User: My target is the chaperone modulatory protein CbpM from Hyphomicrobiales. What site does my antibody Fv face?

Target: MTPTTPPTSSPTSSPTSSPMSQQDFLVHSGIEVVTLEIWLDRQWILPDRTAGDPRFTAMDLARARLIRDLIRDFGVNDEGVGVILHLTDQLYDLRRALTALRDAQAAP

Starting Fv: VH: QVQLQQPGAELVKPGASVKLSCKASGYTLIEYNINWVKQRPGQGLEWIGNVYLMILFANYNEKFKNKATLTVDTSSSTAYMQLSSLTSDDSAFYYCVRSSQRIFDYWGQGTLVTVSA VL: EIVMTQAAPSVPVTPGESVSISCRSSKSLLDDELGNVLNWFLQRPGQSPQLLIYRASNRASGVPDRFSGSGSETAFTLRTSRVEAEDVGVYYCMQSVGRTPTFGSGTKLELK

This is the structural model for those sequences.
């Protein structure tokens, strides 16, 4: 299906409102709603639901784009995607911890 | 404002290596990939590879996998491309280009690499 | 590898003319989620390439509305109306539907 209406902003722009609604997320990511439902069920995308409706961040958008590329370009199966996303989350946590350690060592 | 800052030129000798830099600013880096593109004077454009910053994974055009090594230093927001075993065929402009959703929306100014004895 | 063909290496134009530049691909560029993953760039003399059109028909931010793109699957056209001096340069199409993006050989727009 070819989009009939361009998004409000360029698909390469960061959203002007963040977090974004599910509708905005679908437009910016380019994935179909059925696909998003599957990925949410698999917990590959974890939006903030504390205010009721799911709210998505720019990080969630980057994550969705990565998942698509892993599947379509690299032929990664579902189990592999799960492993890669888990390792990506661990990498992010380690980077954050390293930054905190470096900042604590530089503090007066 | 988005910036991809590259040095203007590098003069190197045959057989040596060179490490080209691309300093990114003005946007959230993890949301985008960094790509590298070669252009020999008067010739077309060739994609060398990219780095997925979320996973620090480099993906290469088969033609360049034994020539180029792509890395990113996230603490300095700088992407690097090392070109090894330089020959005259490597004399070219080299661009870093950010991308998202398969769209190359911002190009650096390019670095002219000249391989000369 | 998807081969991108721009049959015309150059197109001479008079300022104010309308011009079309063609690009063909060896395989369909149609993605079921993204549409036709075909980009157009302009490289002005002494400058790096600039994105004009993405997904075959969408103008990039800041690109004048005299530029438009059309086409689907394997055949694409960039059109510019009322050519201006700043439109001189080399126009490249690029596919990024697959793992390895590839560029056309370029079409140089020259003033007569």
């Amino acid at each position: 299906m070819t989009p009939t209406t361009p998004p409000t902003s360029s698909p390469t722009s960061s959203p002007t409102s963040s977090p974004m609604s599910q509708q905005d997320f679908l437009v910016h990511s380019g994935i179909e709603v059925v696909t998003l439902e599957i990925w949410l069920d698999r917990q590959w995308i974890l939006p903030d639901r504390t205010a009721g409706d799911p709210r998505f961040t720019a990080m969630d958008l980057a994550r969705a784009r990565l998942i698509r590329d892993l599947i379509r370009d690299f032929g990664v199966n579902d189990e592999g995607v799960g492993v890669i996303l888990h390792l990506t989350d661990q990498l992010y946590d380690l980077r954050r911890a390293l930054t905190a350690l470096r900042d604590a060592q530089a503090a007066p | 404002q988005v910036q991809l800052q590259q040095p203007g030129a590098e003069l190197v000798k045959p057989g040596a290596s060179v490490k080209l830099s691309c300093k990114a600013s003005g946007y959230t880096l993890i949301e985008y990939n960094i790509n590298w593109v070669k252009q020999r004077p008067g010739q077309g454009l060739e994609w060398i590879g990219n780095v997925y910053l979320m996973i620090l994974f480099a993906n290469y055009n088969e033609k360049f996998k034994n020539k180029a090594t792509l890395t990113v230093d996230t603490s300095s927001s700088t992407a690097y491309m090392q070109l090894s075993s330089l020959t005259s065929d490597d004399s070219a402009f080299y661009y870093c280009v950010r991308s998202s959703q398969r769209i190359f929306d911002y190009w650096g100014q390019g670095t002219l690499v000249t391989v000369s004895a | 590898e998807i081969v991108m063909t721009q049959a015309a290496p150059s197109v001479p134009v008079t300022p104010g003319e309308s011009v079309s530049i063609s690009c063909r691909s060896s395989k369909s560029l149609l993605d079921d989620e993204l549409g036709n993953v075909l980009n157009w760039f302009l490289q002005r003399p002494g400058q790096s390439p600039q994105l004009l059109i993405y997904r075959a028909s969408n103008r990039a931010s800041g690109v004048p509305d005299r530029f438009s793109g059309s086409g689907s699957e394997t055949a694409f056209t960039l059109r510019t109306s009322r050519v201006e001096a700043e439109d001189v340069g080399v126009y490249y199409c690029m596919q990024s539907v697959g793992r390895t993006p590839t560029f056309g050989s370029g079409t140089k727009l020259e003033l007569k």

Advisor: It faces a helical surface mixing hydrophobic and charged residues, plus a loop near the N-terminus. All structures and binding outcomes here are computed, not measured. Numbering is sequential along each chain; antibody residues carry VH or VL, and unlabelled ones are the target's. Each round is compared with the reference, the best design so far.

User: What does VH M54L do?

Advisor: This CDR-H2 methionine rests against M59, A62, R63 and L66. The predicted effect is positive, so the variant becomes the reference. Leucine trades L66 for T88, and its more rigid, branched shape may suit this largely hydrophobic patch.

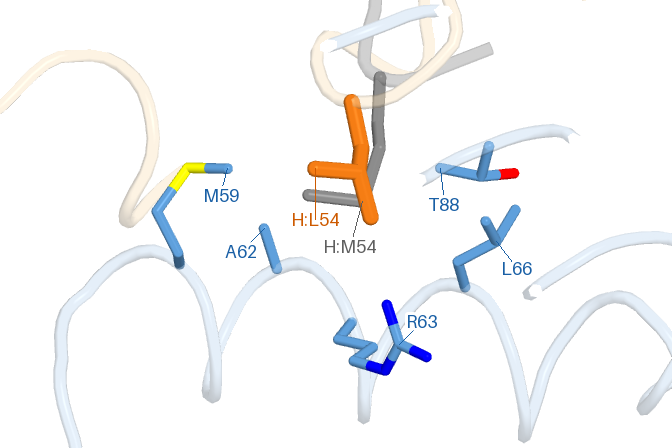
VH M54L is shown with the old side chain gray, the new one orange, and target M59, A62, R63, L66 and T88 blue. In every panel, a dashed line is a polar contact in that particular model; only those that persist from model to model count as bonds in the text.

User: And VL L34W?

Advisor: This CDR-L1 leucine touches G30 and R68. The mutation has a negative predicted effect and is dropped. Tryptophan keeps only R68, and VH Y32 loses hydrogen bonds to the target's loop, so the bulk may disturb the fit.

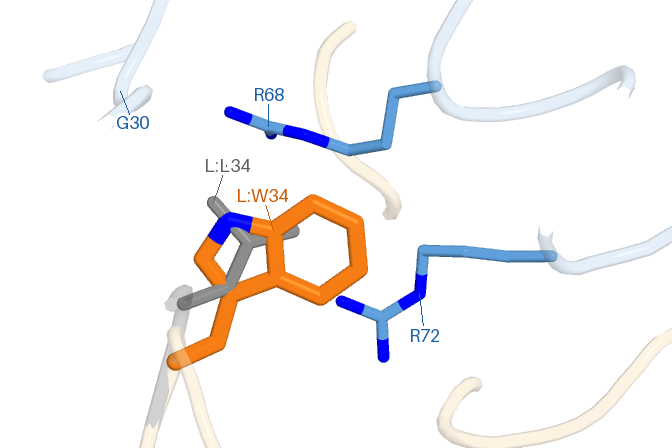
VL L34W appears beside G30, R68 and R72.

User: What about VH Y52I?

Advisor: The CDR-H2 tyrosine contacts L66 and F74 and hydrogen-bonds to D69. The predicted effect is strongly negative, and the reference stands. No reliable pose emerges, plausibly because isoleucine lacks both ring and hydroxyl.

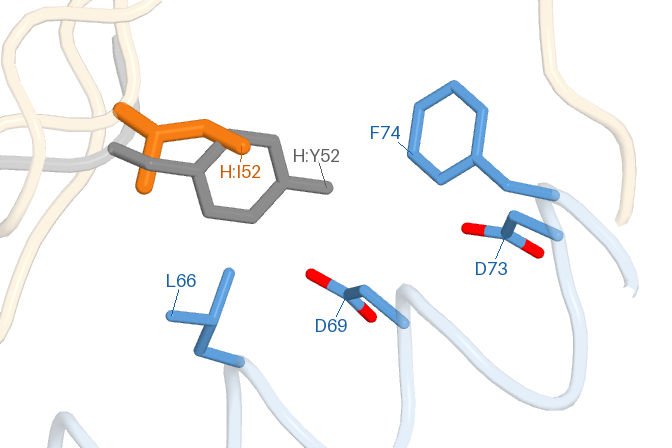
VH Y52I is shown with L66, D69, D73 and F74.

User: Suppose VH E31N, VH Q101H, VH R102N and VL E33Y come together?

Advisor: VH E31 touches P15 and A58, and VH Q101 hydrogen-bonds to the backbone of P11, V27 and H28. Salt bridges join VH R102 to D69 and D73, and VL E33 to R68. The set is rejected for a large negative predicted effect. The antibody's placement becomes uncertain; lost charge pairs could be responsible, but no mutation is isolated.

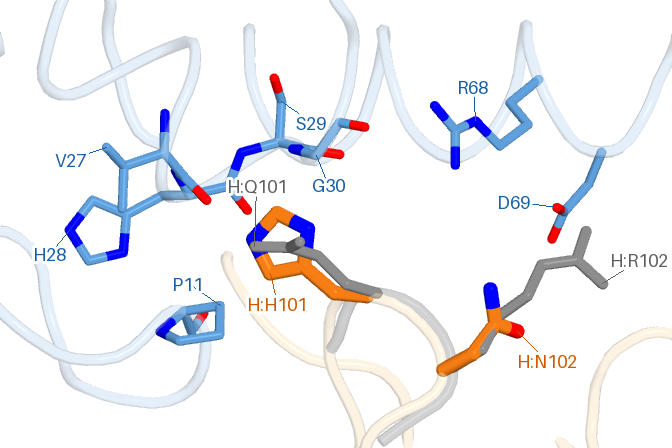
VH Q101H and VH R102N are overlaid on the earlier pose near P11, H28, R68 and D69.

User: How does VH L53E fare?

Advisor: This CDR-H2 leucine has no lasting target contact. The effect is predicted to be positive, making this the reference. Glutamate makes no lasting contact either, so the contacts leave the gain unexplained.

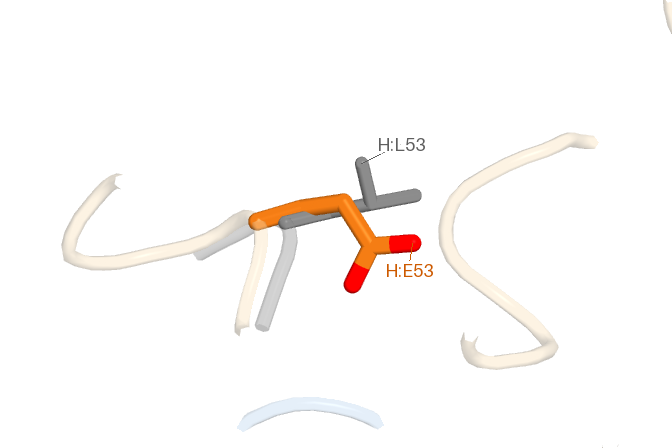
VH L53E is shown with no target residue close enough to draw.

User: And VH L54E?

Advisor: The leucine now lies against M59, A62, R63 and L66. Here the predicted effect is strongly negative, so leucine stays. No dependable pose is found, probably because burying a charge in that patch is costly.

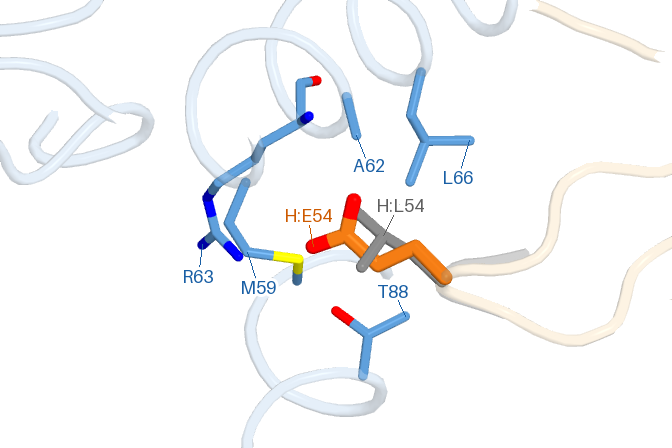
VH L54E appears with M59, A62, R63, L66 and T88.

User: What happens with VL R99K?

Advisor: This CDR-L3 arginine leans on D73 and F74. The predicted effect is about neutral, leaving the reference unchanged. Lysine touches the same residues, suggesting either long, basic side chain serves.

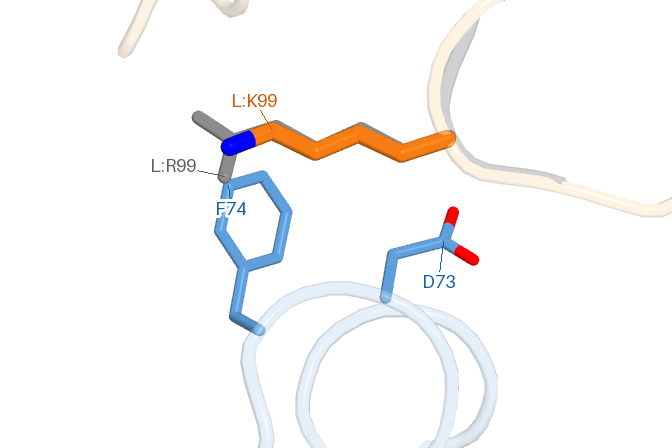
VL R99K is drawn beside D73 and F74.

User: What about VH Y32R, VH L56F, VL L34Q and VL R99Y together?

Advisor: VH Y32 hydrogen-bonds to the T12 backbone, VH L56 touches R95, VL L34 meets G30 and R68, and VL R99 meets D73 and F74. Their combined predicted effect is negative, and none is kept. The pose changes: VH R32 bonds to the R42 backbone, VL Q34 touches Y92, VL Y99 touches A97, and VH F56 has no stable partner. The new contacts apparently fail to compensate for the old.

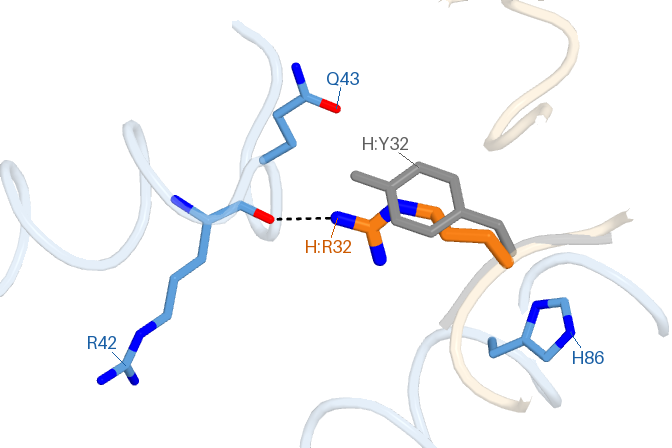
VH Y32R is shown near R42, Q43 and H86, with the old binder overlaid on the new pose.

User: And VH I34M, VH E53R, VH R102K and VL T100K?

Advisor: Of these, only VH R102 in CDR-H3 steadily engages the target, pairing with D69 and D73. The predicted effect is positive, and all four enter the reference. VH R53 lies along A62, R65 and L66 and forms a salt bridge with D69, while VH K102 pairs with D73 and touches R72. The other two make no persistent contact. Giving each aspartate its own partner may outweigh repulsion from R65, though credit belongs to the set.

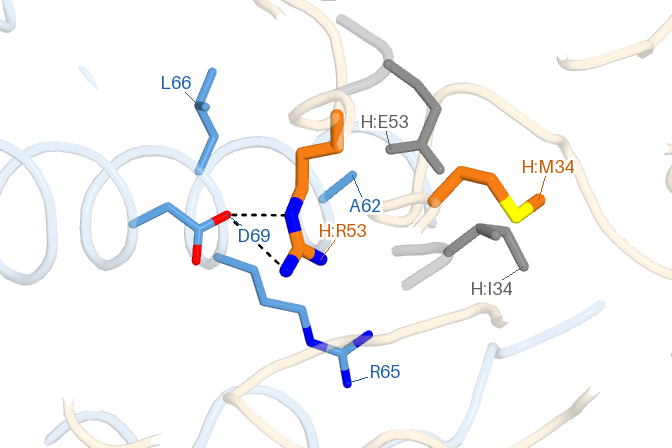
VH E53R and VH I34M appear with A62, R65, L66 and D69.

User: What does VH N33S do?

Advisor: This CDR-H1 asparagine hydrogen-bonds to D69. A strongly negative predicted effect rules the mutation out. Serine loses the bond, perhaps being too short to reach.

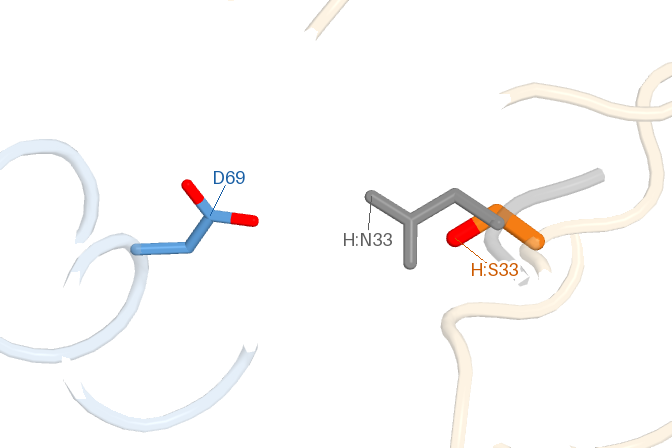
VH N33S is shown beside D69.

User: How about VL R55G?

Advisor: The CDR-L2 arginine touches P11. The predicted effect is essentially neutral, and the reference holds. Glycine gives up that contact, which therefore seems dispensable.

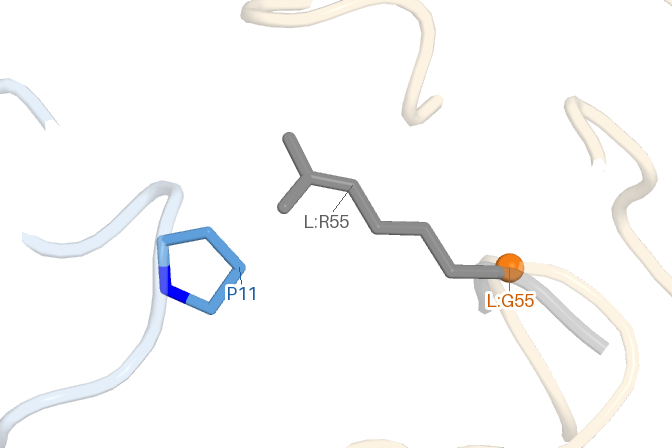
VL R55G is drawn with P11.

User: And VH N33V?

Advisor: Again, the asparagine bonds to D69. The predicted effect is strongly negative, so it stays. Valine's side chain cannot hydrogen-bond, and VH Y52 also loses D73, suggesting a disturbed polar network.

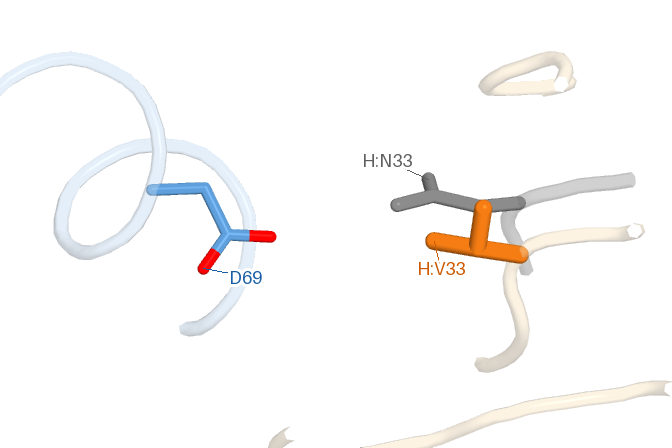
VH N33V appears next to D69.

User: What comes of VH R53W?

Advisor: The arginine contacts A62, R65 and L66 and pairs with D69. Replacing it has a negative predicted effect, and the reference remains. Tryptophan finds no steady partner, which suggests arginine's reach and charge are useful here.

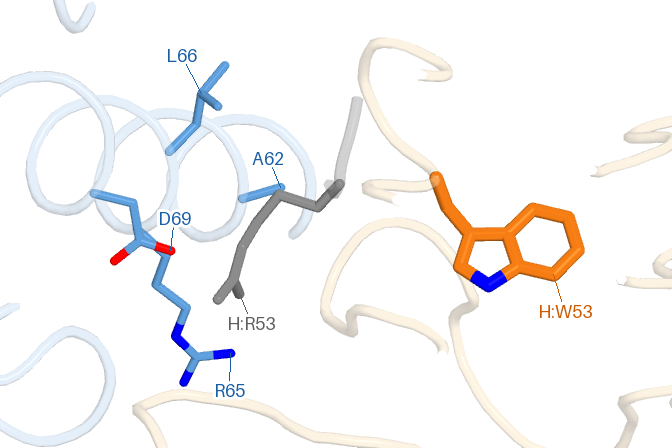
VH R53W is shown with A62, R65, L66 and D69.

User: What if CDR-H3 takes VH S100Q, VH Q101W, VH I103S and VH D105S?

Advisor: These residues collectively cover P11 and T12, with hydrogen bonds from VH Q101 to R65 and VH D105 to T12. The predicted effect is large and negative, so the set is discarded. In a shifted pose, VH Q100 bonds to S10 and R65, VH W101 reaches P7, S9, S29, R65 and R68, and both serines touch P11. VH Y32 loses its T12 bond and VH L54 loses M59, so the shift may cost more than it gains.

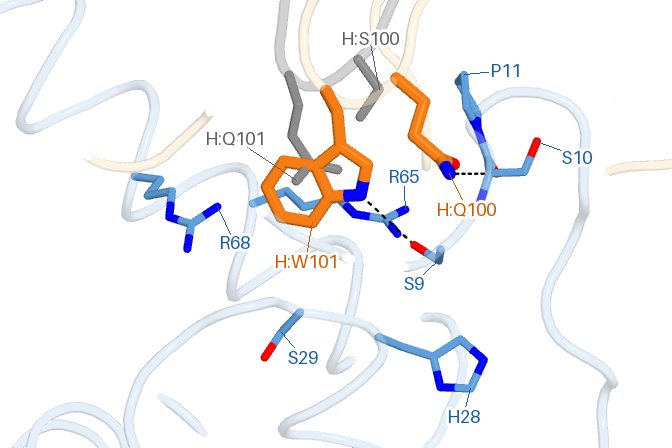
VH Q101W and VH S100Q appear among S9, S10, P11, S29, R65 and R68.

User: How does VH N33G fare?

Advisor: The asparagine's partner is still D69. Glycine's predicted effect is strongly negative, and it is not adopted. No trustworthy pose results, consistent with a need for that hydrogen bond.

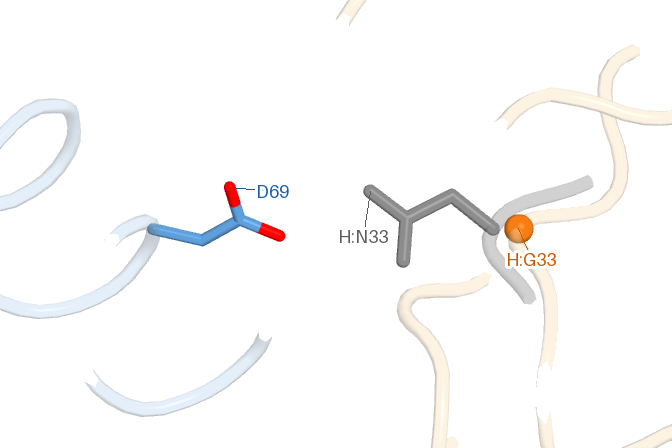
VH N33G is drawn near D69.

User: And VH Y52K?

Advisor: The tyrosine now sits against D69, D73 and F74, hydrogen-bonding to D73. The mutation is set aside, its predicted effect strongly negative. The complex cannot be placed reliably; despite the nearby acids, charge seems no substitute for the phenol ring.

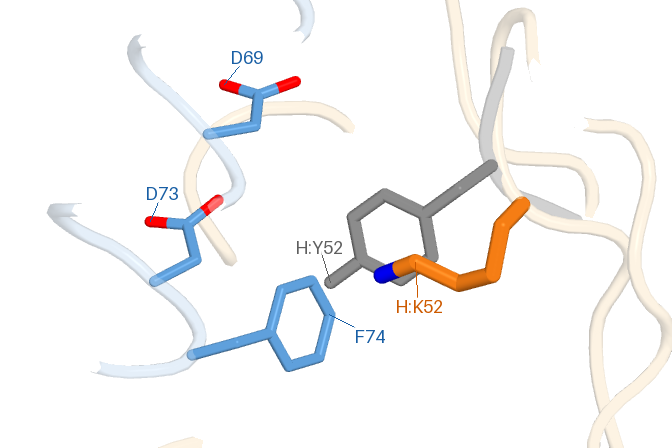
VH Y52K appears with D69, D73 and F74.

User: What about VH R53L, VH L54F, VH K102N and VL R99K?

Advisor: VH R53 pairs with D69, VH K102 with D73, VH L54 covers the patch around A62, and VL R99 meets D73 and F74. Together they have a strongly negative predicted effect, and the reference is retained. No convincing pose forms. VL R99K alone is neutral in an earlier reference, so lost salt bridges or crowding by phenylalanine are likelier causes.

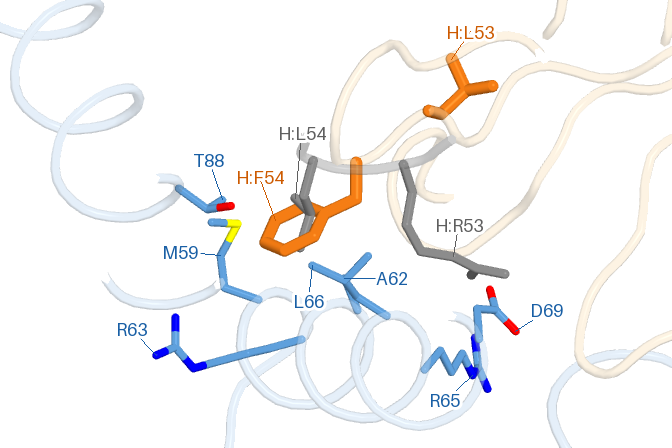
VH L54F and VH R53L are shown with M59, A62, R63, R65, L66 and D69.

User: Which design is best overall?

Advisor: The round nine design, whose predicted binding is far better than the start's. Its net mutations are VH I34M, VH L53R, VH M54L, VH R102K and VL T100K.

Its sequence: VH: QVQLQQPGAELVKPGASVKLSCKASGYTLIEYNMNWVKQRPGQGLEWIGNVYRLILFANYNEKFKNKATLTVDTSSSTAYMQLSSLTSDDSAFYYCVRSSQKIFDYWGQGTLVTVSA VL: EIVMTQAAPSVPVTPGESVSISCRSSKSLLDDELGNVLNWFLQRPGQSPQLLIYRASNRASGVPDRFSGSGSETAFTLRTSRVEAEDVGVYYCMQSVGRKPTFGSGTKLELK

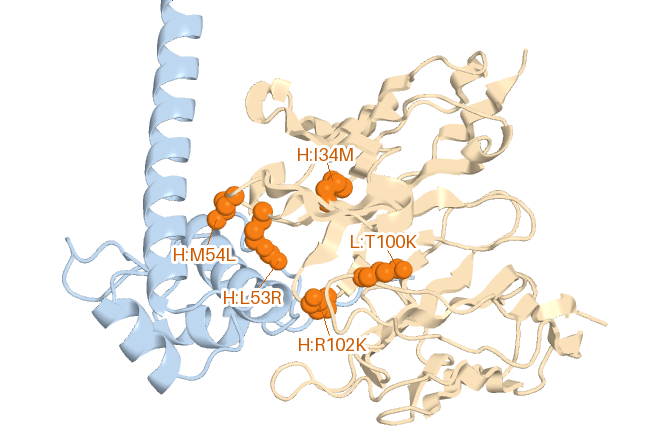
The whole final complex shows the target pale blue, the binder pale orange, and side chains that differ from the start as orange spheres.

User: What does this target want from a binder?

Advisor: The predictions favor a polar network around D69 and D73: asparagine at VH 33, tyrosine at VH 52 with its ring against F74, and basic residues at VH 53 and VH 102. Beside it, they favor leucine at VH 54 against M59, A62 and L66. The best model also holds P11 and T12 with CDR-H3 and pairs VL E33 with R68 and R72, though those antibody positions change only in groups.

VL 55 tolerates glycine, and VL 99 lysine. The predictions disfavor small or nonpolar replacements at VH 33, losing the tyrosine at VH 52, an acid at VH 54, and tryptophan at VH 53 or VL 34.